# Mutations at the interface between an antibody Fv and a DUF2249 domain-containing protein

## The starting design

The starting design was an antibody Fv modelled against a largely helical patch of a DUF2249 domain-containing protein. Residues were numbered sequentially along each chain, without an antibody numbering scheme. All structures and outcomes were computed predictions, untested by experiment.

Target sequence: MSNEGKIVELDLRQMPPFERHDKIFEIWESLKPGEAIRIINDHNPKPLHYQFDVEQKGKYEWIDEQSGPKDWIAKIKRI

Starting design: VH: QVQLVQSGAEVKKPGASVKVSCKASGYNFTSYYMHWVRQAPGQGLEWMGYILPSIGLTKYNEKFKGKATMTSDTSASTAYMELSSLRSDDTAVYYCARWMQKGYGLDYWGQGTTVTVSS VL: DIVMTQSPSTLSASVGDRVTITCKASQSVDTYVAWYQQKPGKAPKLLISDASTLQSGVPSRFSGSGSGTEFTLTISSLQPDDFATYFCQQSYKTPLTFGQGTKLEIK

Predicted complex (target, then binder):
């Protein structure tokens, strides 16, 4: 329970597009169950959400904290 | 005036090495990713990798790991790419190109450096 | 690796024609697609970034569209200066990949 709720925040708007995907998964792979990554993006992360649904089915929870129109914030918790 | 000026054409024998330079001017060199792209004769464009000069961060296309080494000299505002153990199929034009700051494309390109590998 | 497939490989057209070049990605790349123009012996030149954003100094007859897996570059009224090879490129994920190119030739 003490490790539950750790959130690593990543502002993708500060990164070039070609680094965003790799950095998200680098952090994701370092998370323990109960921990999360929060992404802040200037694009709708729909392709990323689809990728999690395909590749990480049953291992994640996706929470939209803000759904545009300018910034998208999503929290992706490891189960 | 953003400008990328590359070193001149090179003719090399198989097994040799070559180091291509790309001198930047007209912008803050350390703040922009520099990419390298090759184009074999009559062929399309192939991405080789990038360097971020401010921290020396590199990423290589796996195809070129062990072949290409990307470095920079921030005091000279110059990026370098070294190709080792040259083979005839390394014959190509090699471009440096700057990635847009907070953008989605390669907005300025060097003139290209032709590397010819022949016996 | 994400494969970018352009069609057609070669396009013959006349001055004044409307032309469309298509680029298909092997998986979704969102809008992270750029278009480049390359003339013989010259470096590529950026035309369009983020699928549809026209680069400064590029004529308004050029436009881009698409998202996900299918993208188009359109030249609304072809000019003599437009005969060149065109490449799409995705930047969603490394390695960055280019389409194979479309050579636009005078008819």
């Amino acid at each position: 329970m003490s490790n539950e709720g750790k959130i690593v925040e990543l502002d993708l708007r500060q990164m070039p597009p070609f680094e965003r995907h790799d950095k998200i998964f680098e952090i994701w792979e370092s998370l323990k169950p109960g921990e999360a990554i929060r992404i802040i993006n200037d694009h709708n992360p729909k392709p990323l959400h689809y990728q999690f649904d395909v590749e990480q089915k049953g291992k994640y929870e996706w929470i939209d904290e803000q759904s545009g129109p300018k910034d998208w914030i999503a929290k992706i918790k490891r189960i | 005036q953003v400008q990328l000026v590359q070193s001149g054409a090179e003719v090399k024998k198989p097994g040799a090495s070559v180091k291509v330079s790309c001198k930047a001017s007209g912008y803050n060199f350390t703040s922009y990713y520099m990419h390298w792209v090759r184009q074999a004769p009559g062929q399309g464009l192939e991405w080789m990798g990038y360097i971020l000069p401010s921290i020396g961060l590199t990423k290589y296309n796996e195809k070129f790991k062990g072949k290409a080494t990307m470095t920079s000299d921030t005091s000279a505002s110059t990026a370098y790419m070294e190709l080792s153990s040259l083979r005839s199929d390394d014959t190509a034009v090699y471009y440096c190109a700057r990635w847009m700051q907070k953008g989605y494309g390669l907005d300025y390109w060097g003139q290209g450096t032709t590397v010819t590998v022949s016996s | 690796d994400i494969v970018m497939t352009q069609s057609p490989s070669t396009l013959s057209a006349s001055v004044g024609d409307r032309v469309t070049i298509t680029c298909k990605a092997s998986q979704s790349v969102d809008t992270y697609v750029a278009w480049y123009q390359q003339k013989p012996g010259k470096a590529p030149k950026l035309l369009i970034s983020d699928a549809s954003t026209l680069q400064s100094g590029v004529p308004s007859r050029f436009s881009g569209s698409g998202s996900g897996t299918e993208f188009t570059l359109t030249i609304s009224s072809l000019q003599p200066d437009d005969f060149a090879t065109y490449f799409c490129q995705q930047s969603y994920k490394t390695p960055l990949t280019f389409g194979q190119g479309t050579k636009l030739e005078i008819k």

Target Phe18 lay among heavy-chain Tyr33, His35, Tyr50 and Trp99 and light-chain Thr94 and Leu96. Beside it, heavy-chain Tyr104 and light-chain Tyr32 covered target Pro17 and His43. Heavy-chain Tyr33 and Tyr50 hydrogen-bonded to target Glu19, heavy-chain Lys59 paired with target Asp22, and the light chain extended over target His21 and Pro47. Each mutant was built from and compared with the template, meaning the best design up to that point.

## Heavy-chain W99I

Under W99I, predicted binding was far worse. In the template, this CDR-H3 tryptophan rested against target Pro17 and Phe18, whereas the mutant could not be placed reliably. An indole offers a broad face to both rings, and the smaller, branched isoleucine probably could not replace it.

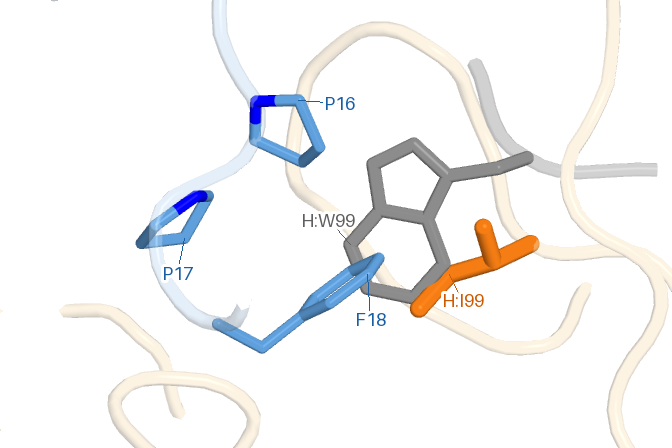
Heavy-chain W99I, with the old side chain in gray, the new one in orange, and target Pro16, Pro17 and Phe18 in blue. In every panel, a dashed line is a polar contact in that particular model; some don't hold up in repeat predictions, and the text doesn't count them.

## Heavy-chain Y50D/Y104F and light-chain S91G/K93R

If the binder took on heavy-chain Y50D/Y104F and light-chain S91G/K93R, its engagement was expected to be impaired. Heavy-chain Asp50 put a negative charge beside target Glu19, where tyrosine had made a hydrogen bond and also contacted target Phe18. Heavy-chain Phe104 retained target Pro17 but lost His43 and the hydrogen bond to Asp42.

Both mutated light-chain positions kept their contacts, although light-chain Thr31 and Asp50 no longer bonded to target His43. Charge repulsion was a plausible cause, but no mutation was tested separately.

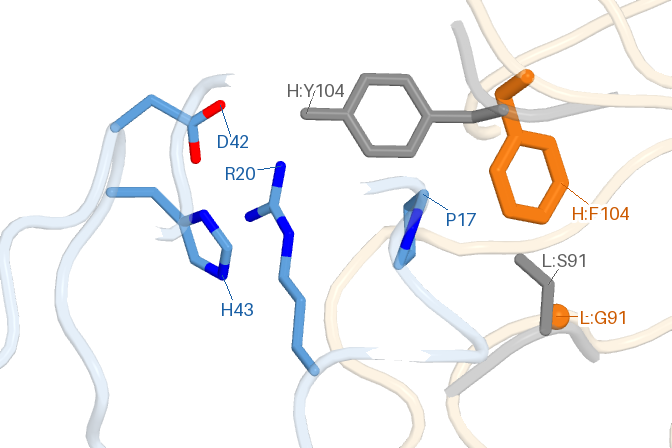
Heavy-chain Y104F and light-chain S91G with target Pro17, Arg20, Asp42 and His43.

## Heavy-chain K59E

K59E greatly weakened predicted binding. The CDR-H2 lysine had formed a salt bridge with target Asp22, and no dependable arrangement emerged with glutamate. The reversal presumably turned attraction into repulsion on this acidic side of the site.

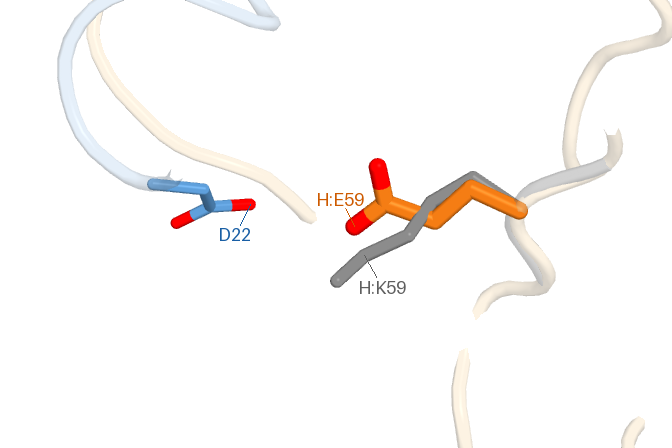
Heavy-chain K59E, laid onto the template's pose, beside target Asp22.

## Heavy-chain L57N

The L57N mutant was expected to bind about as well as the template and was not retained. The CDR-H2 leucine had only grazed target Glu19, and asparagine made no consistent contact, so there appeared to be little to lose.

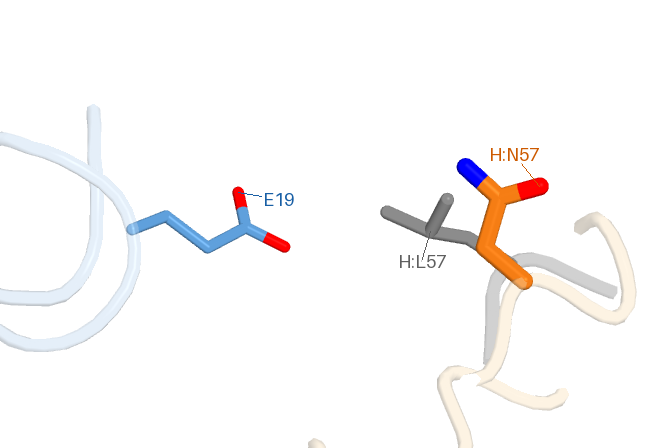
Heavy-chain L57N near target Glu19.

## Light-chain S91R

Under S91R, modelled binding was far worse. This CDR-L3 serine had formed a main-chain hydrogen bond with the backbone of target Phe18, and the mutant's position on the target was uncertain. Glycine had preserved that bond earlier, which suggested that the difficulty lay in fitting a long, charged side chain where the backbones met.

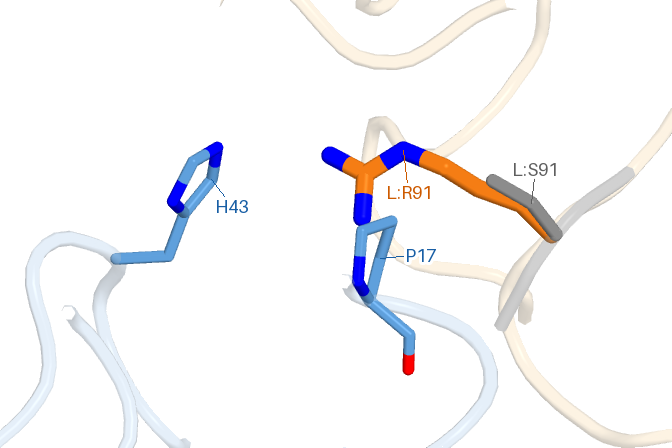
Light-chain S91R, superimposed on the template's pose, with target Pro17 and His43.

## Light-chain D30S

With D30S, the binder's engagement was predicted to be enhanced, and this mutant became the template. The CDR-L1 aspartate had lain against target His43 and Pro47, while serine only brushed these residues and Asn44. Elsewhere, heavy-chain Tyr104 gained a hydrogen bond to target Arg20. A small neutral group may have been easier to accommodate here than a carboxylate, which is costly to strip of water, although that benefit could depend on its surroundings.

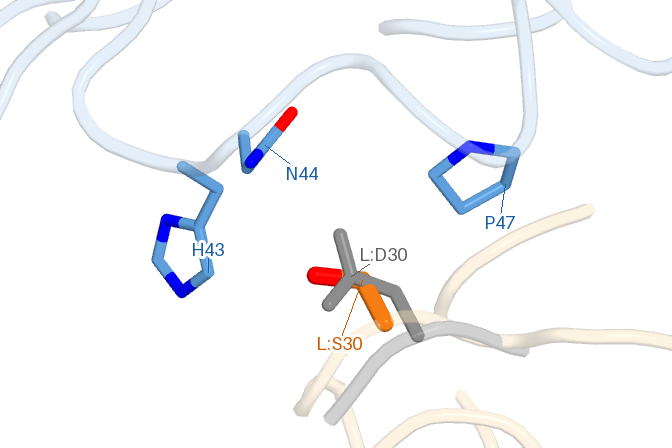
Light-chain D30S with target His43, Asn44 and Pro47.

## Heavy-chain G103F

G103F sharply weakened computed binding. The CDR-H3 glycine had made glancing contact with target Pro17, and phenylalanine found no lasting partner. Nearby, heavy-chain Trp99 and Gln101 gained contact with target Pro16, and that glutamine bonded to the backbone of target Met15. These gains did not explain the loss. Glycine permits backbone angles unfavorable to other residues, so its replacement may have distorted the loop.

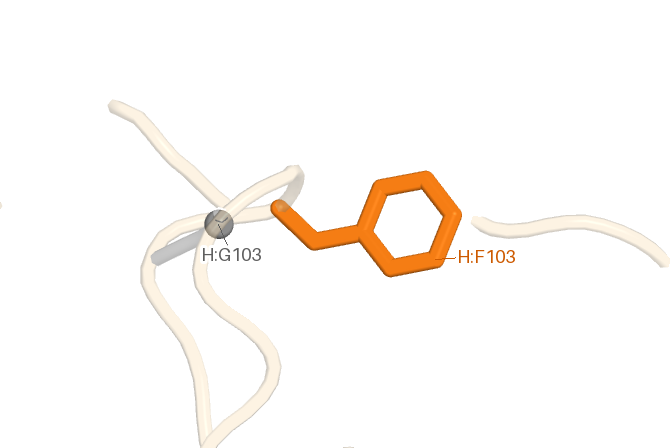
Heavy-chain G103F, with no target residue close enough to be drawn.

## Light-chain L96D

The L96D mutant was expected to bind far less tightly than the template. The CDR-L3 leucine had formed part of the hydrophobic enclosure around target Phe18, and aspartate yielded no trustworthy complex. Burying a charge against a phenyl ring was the likely penalty.

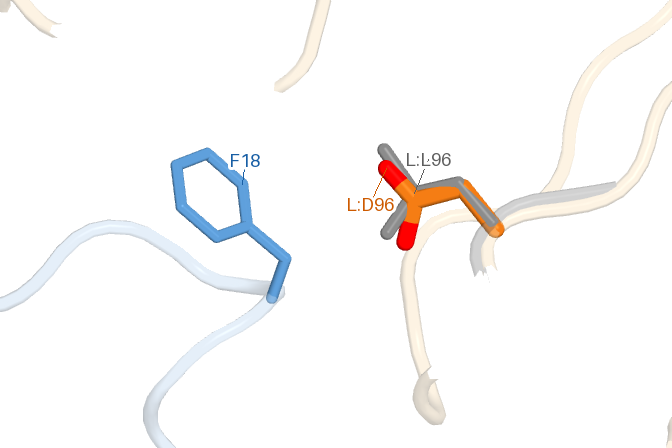
Light-chain L96D, overlaid on the template's pose, beside target Phe18.

## Heavy-chain K102D and light-chain Y32G/Y92R/L96F

Under heavy-chain K102D and light-chain Y32G/Y92R/L96F, predicted binding was far worse. In the template, heavy-chain Lys102 hydrogen-bonded to target Gln14. Light-chain Tyr32 covered target Pro17 and His43 and bonded to Arg20, light-chain Tyr92 met target His21 and Pro47, and light-chain Leu96 met target Phe18.

The mutant had no well-defined placement. It removed two aromatic surfaces, reversed a charge and enlarged a pocket residue all at once, so the damage could not be assigned to any one change.

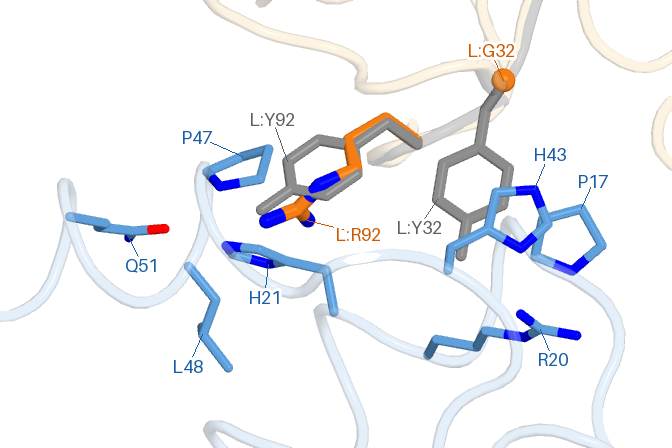
Light-chain Y32G/Y92R, laid onto the template's pose, with target residues including Pro17, Arg20, His21, His43 and Pro47.

## Heavy-chain Y32D/Y104F and light-chain S30D/V33L

If the binder took on heavy-chain Y32D/Y104F and light-chain S30D/V33L, its engagement was expected to be roughly preserved, and the template stood. Heavy-chain position 32 and light-chain position 33 had no regular target contact before or after. Heavy-chain Phe104 still covered target Pro17 and His43 but, lacking a hydroxyl, lost the bonds to target Arg20 and Asp42. Light-chain Asp30 again lay against target His43 and Pro47.

Heavy-chain Gln101 and Lys102 gained contacts with target Gln14, while light-chain Thr94 left target Phe18. Since reversing D30S carried no evident net cost, the other changes may have compensated.

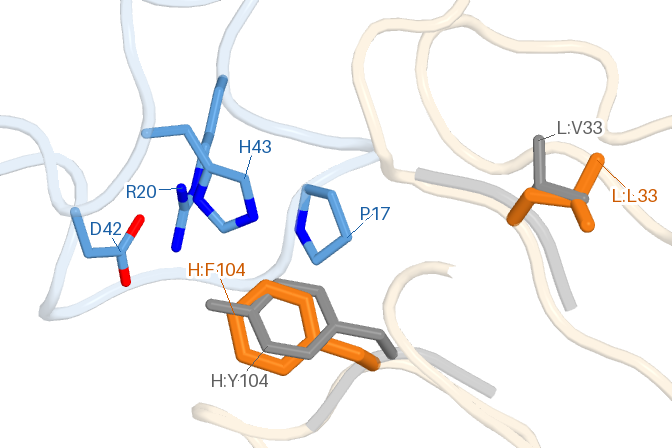
Heavy-chain Y104F and light-chain V33L with target Pro17, Arg20, Asp42 and His43.

## Heavy-chain Y32N/M100E/Q101V and light-chain S30D

Heavy-chain Y32N/M100E/Q101V with light-chain S30D left predicted binding essentially unchanged and was not carried forward. Heavy-chain positions 32 and 100 remained without steady partners, while heavy-chain Val101 newly skimmed target Gln14, Met15 and Pro16. Light-chain Asp30 settled against target Pro47, which light-chain Ser28 relinquished. Heavy-chain Tyr104 gained packing against target Arg20, and light-chain Thr94 lost it against target Phe18. Small gains and losses may have cancelled.

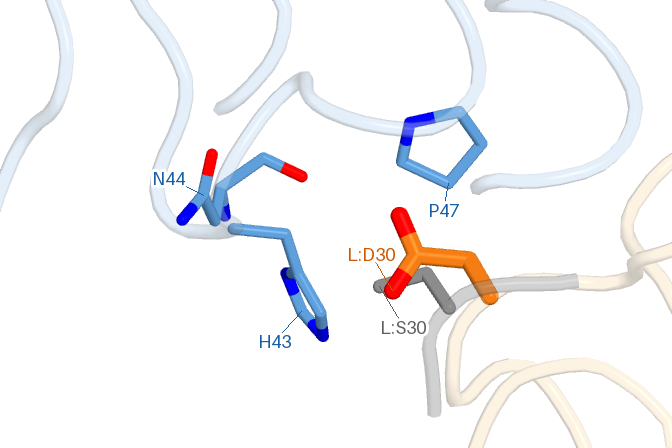
Light-chain S30D with target His43, Asn44 and Pro47.

## Light-chain S28D

The S28D mutant was predicted to bind more tightly than the template and replaced it, with light-chain D30S retained. Both serine and aspartate at this CDR-L1 position rested on target Pro47, so the contacts did not account for the gain. Attraction to nearby target Lys46 was possible, although no salt bridge was seen.

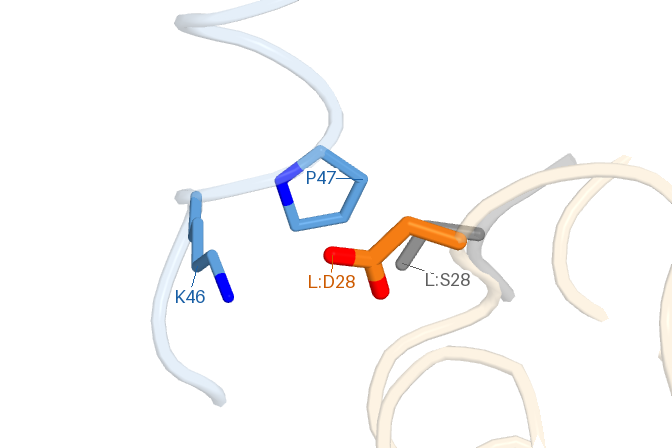
Light-chain S28D with target Lys46 and Pro47.

## Heavy-chain Q101K

Under Q101K, computed binding was largely unaffected, and the template was kept. Neither glutamine nor lysine at this CDR-H3 position engaged the target consistently, so the added charge apparently found no partner.

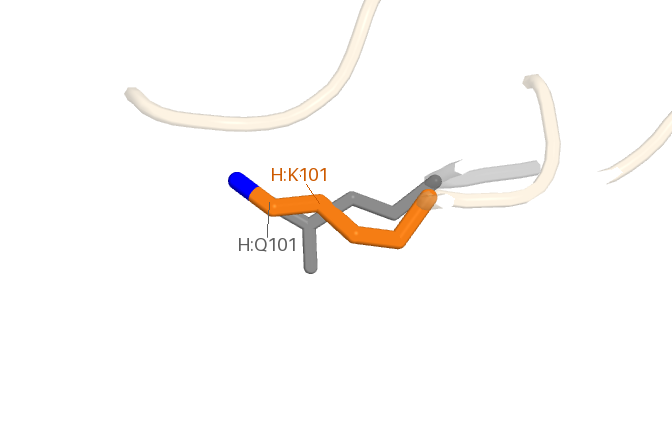
Heavy-chain Q101K, with no target residue near enough to appear.

## Heavy-chain K102R

With K102R, engagement was expected to be preserved, and the template again stood. Arginine hydrogen-bonded to target Gln14 as lysine had, suggesting that either long, positively charged donor suited this part of CDR-H3.

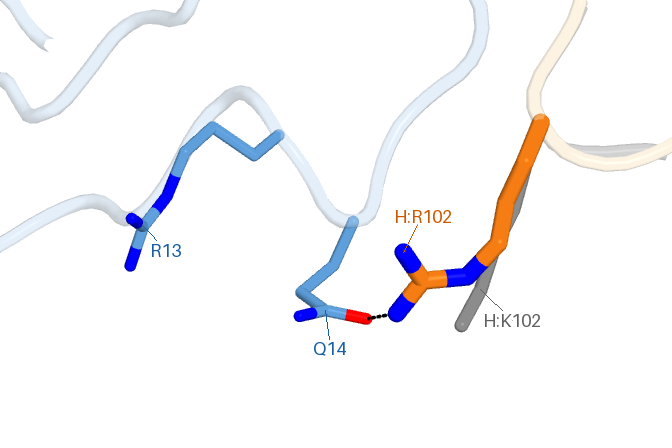
Heavy-chain K102R with target Arg13 and Gln14.

## Heavy-chain Y32D/L57K/Q101K and light-chain T31S

Heavy-chain Y32D/L57K/Q101K with light-chain T31S strengthened predicted binding, and all four mutations entered the template. Heavy-chain Lys57 formed a salt bridge with target Glu19, which leucine had scarcely reached. Heavy-chain Lys101 lightly touched target Gln14, Met15 and Pro16, and heavy-chain Lys102 added packing against target Gln14. Heavy-chain position 32 still lacked a regular contact, and light-chain Ser31 kept threonine's hydrogen bond to target His43.

The salt bridge was the most plausible contributor, given that L57N and Q101K had each made little difference alone. L57K was not isolated, however, so the gain belonged to the combination.

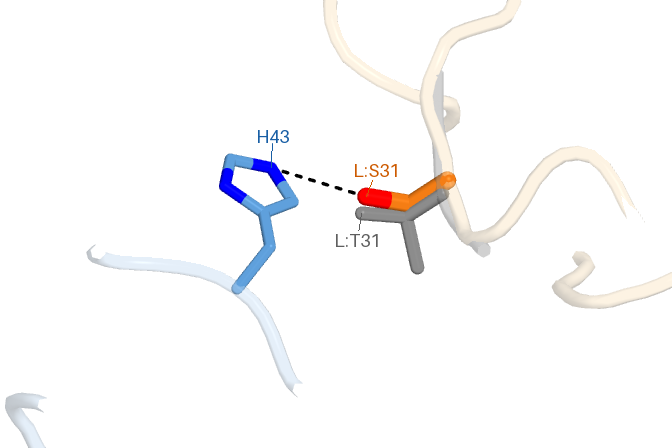
Light-chain T31S beside target His43.

## Heavy-chain W99I in the updated template

This W99I mutant was expected to bind far less tightly than the template. Isoleucine retained contact with target Phe18 but lost tryptophan's contact with Pro17. Along the same loop, heavy-chain Lys102 let go of target Gln14, and heavy-chain Tyr104 lost its bond to target Arg20. The indole therefore seemed both to cover the target and to support the rest of CDR-H3.

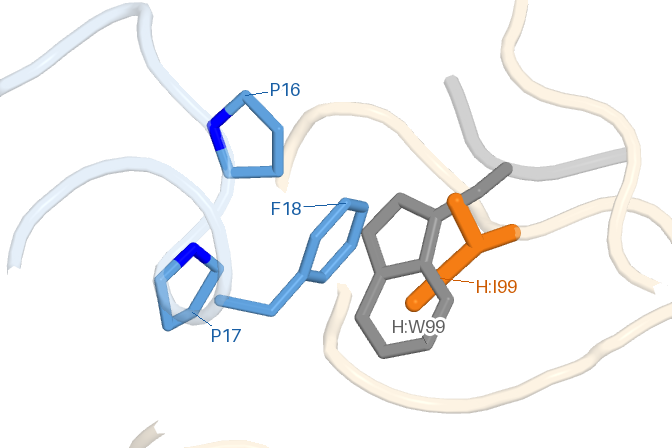
Heavy-chain W99I with target Pro16, Pro17 and Phe18.

## Light-chain D50H

D50H weakened modelled binding. Like the CDR-L2 aspartate, histidine lay against target His43 and hydrogen-bonded to it, but heavy-chain Tyr104 lost its packing on that residue. A compact carboxylate was perhaps a better partner for the target's imidazole than a second, bulkier ring.

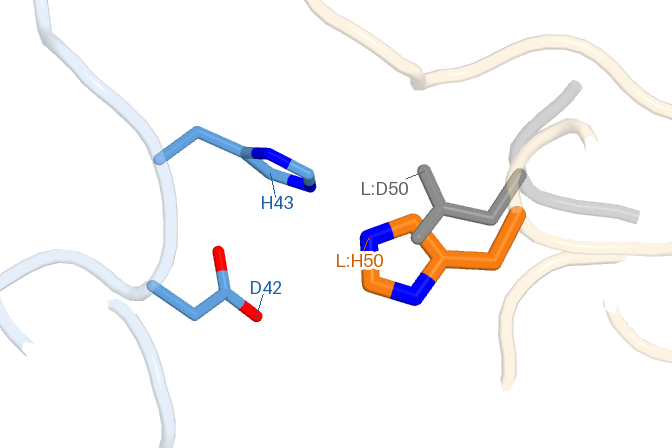
Light-chain D50H with target Asp42 and His43.

## Heavy-chain Y33N and light-chain S31H/Y92I/K93Y

Under heavy-chain Y33N and light-chain S31H/Y92I/K93Y, predicted binding was far worse. Heavy-chain Asn33 kept the hydrogen bond to target Glu19 but gave up tyrosine's packing across Pro16, Phe18 and Glu19. Light-chain His31 lost the bond to target His43 and only grazed Asp42. Light-chain Ile92 traded target His21 and Pro47 for faint contacts with Pro17, Phe18 and His43, while light-chain Tyr93 stayed against target His21.

The heavy-chain Lys57 salt bridge and heavy-chain Lys102 contacts also disappeared, despite new packing by heavy-chain Trp99 and light-chain Thr94. Loss of the two original tyrosine rings probably mattered, but their effects were not separated.

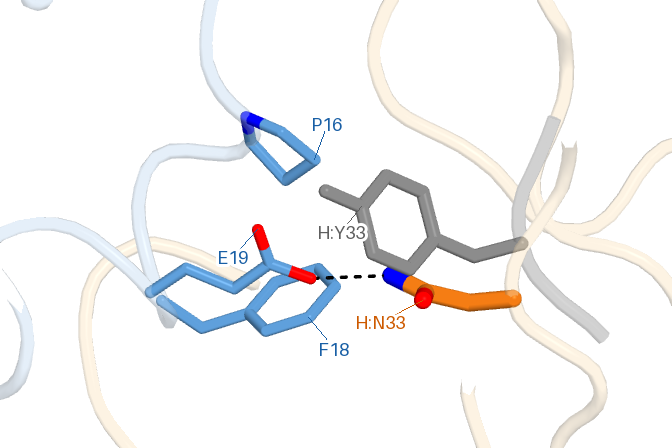
Heavy-chain Y33N with target Pro16, Phe18 and Glu19.

## The final design and the preferences of the target

The best design carried heavy-chain Y32D/L57K/Q101K and light-chain S28D/D30S/T31S. It was predicted to bind far better than the starting design, and its interface was modelled with confidence.

Final design: VH: QVQLVQSGAEVKKPGASVKVSCKASGYNFTSDYMHWVRQAPGQGLEWMGYILPSIGKTKYNEKFKGKATMTSDTSASTAYMELSSLRSDDTAVYYCARWMKKGYGLDYWGQGTTVTVSS VL: DIVMTQSPSTLSASVGDRVTITCKASQDVSSYVAWYQQKPGKAPKLLISDASTLQSGVPSRFSGSGSGTEFTLTISSLQPDDFATYFCQQSYKTPLTFGQGTKLEIK

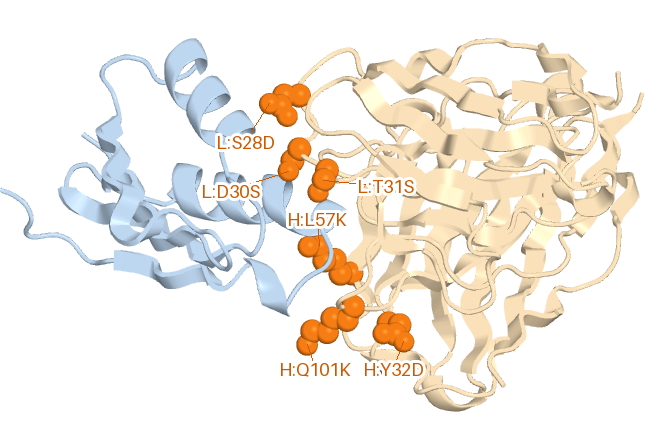
The whole final complex, with the target in pale blue, the binder in pale orange and the side chains that differ from the start as orange spheres.

The predictions favored an intact aromatic and hydrophobic enclosure for target Pro17 and Phe18. Single mutations gave the clearest support for a broad ring at heavy-chain Trp99 and a nonpolar side chain at light-chain Leu96. Heavy-chain Tyr33, Tyr50 and Tyr104 and light-chain Tyr32 and Tyr92 extended the aromatic surface, but were changed only in combinations, one of which tolerated phenylalanine at heavy-chain position 104.

Around that core, the predictions favored complementary polar groups: lysines at heavy-chain positions 59 and, less certainly, 57 for target Asp22 and Glu19, and lysine or arginine at heavy-chain position 102 for target Gln14. In the light chain, they favored Asp50 and a small hydroxyl-bearing residue at position 31 for target His43, with Asp28 and Ser30 near target Pro47. The changes to avoid were acidic residues facing target Glu19 or Asp22, charge in the pocket for target Phe18, loss of the central rings, and bulk at light-chain Ser91 or heavy-chain Gly103.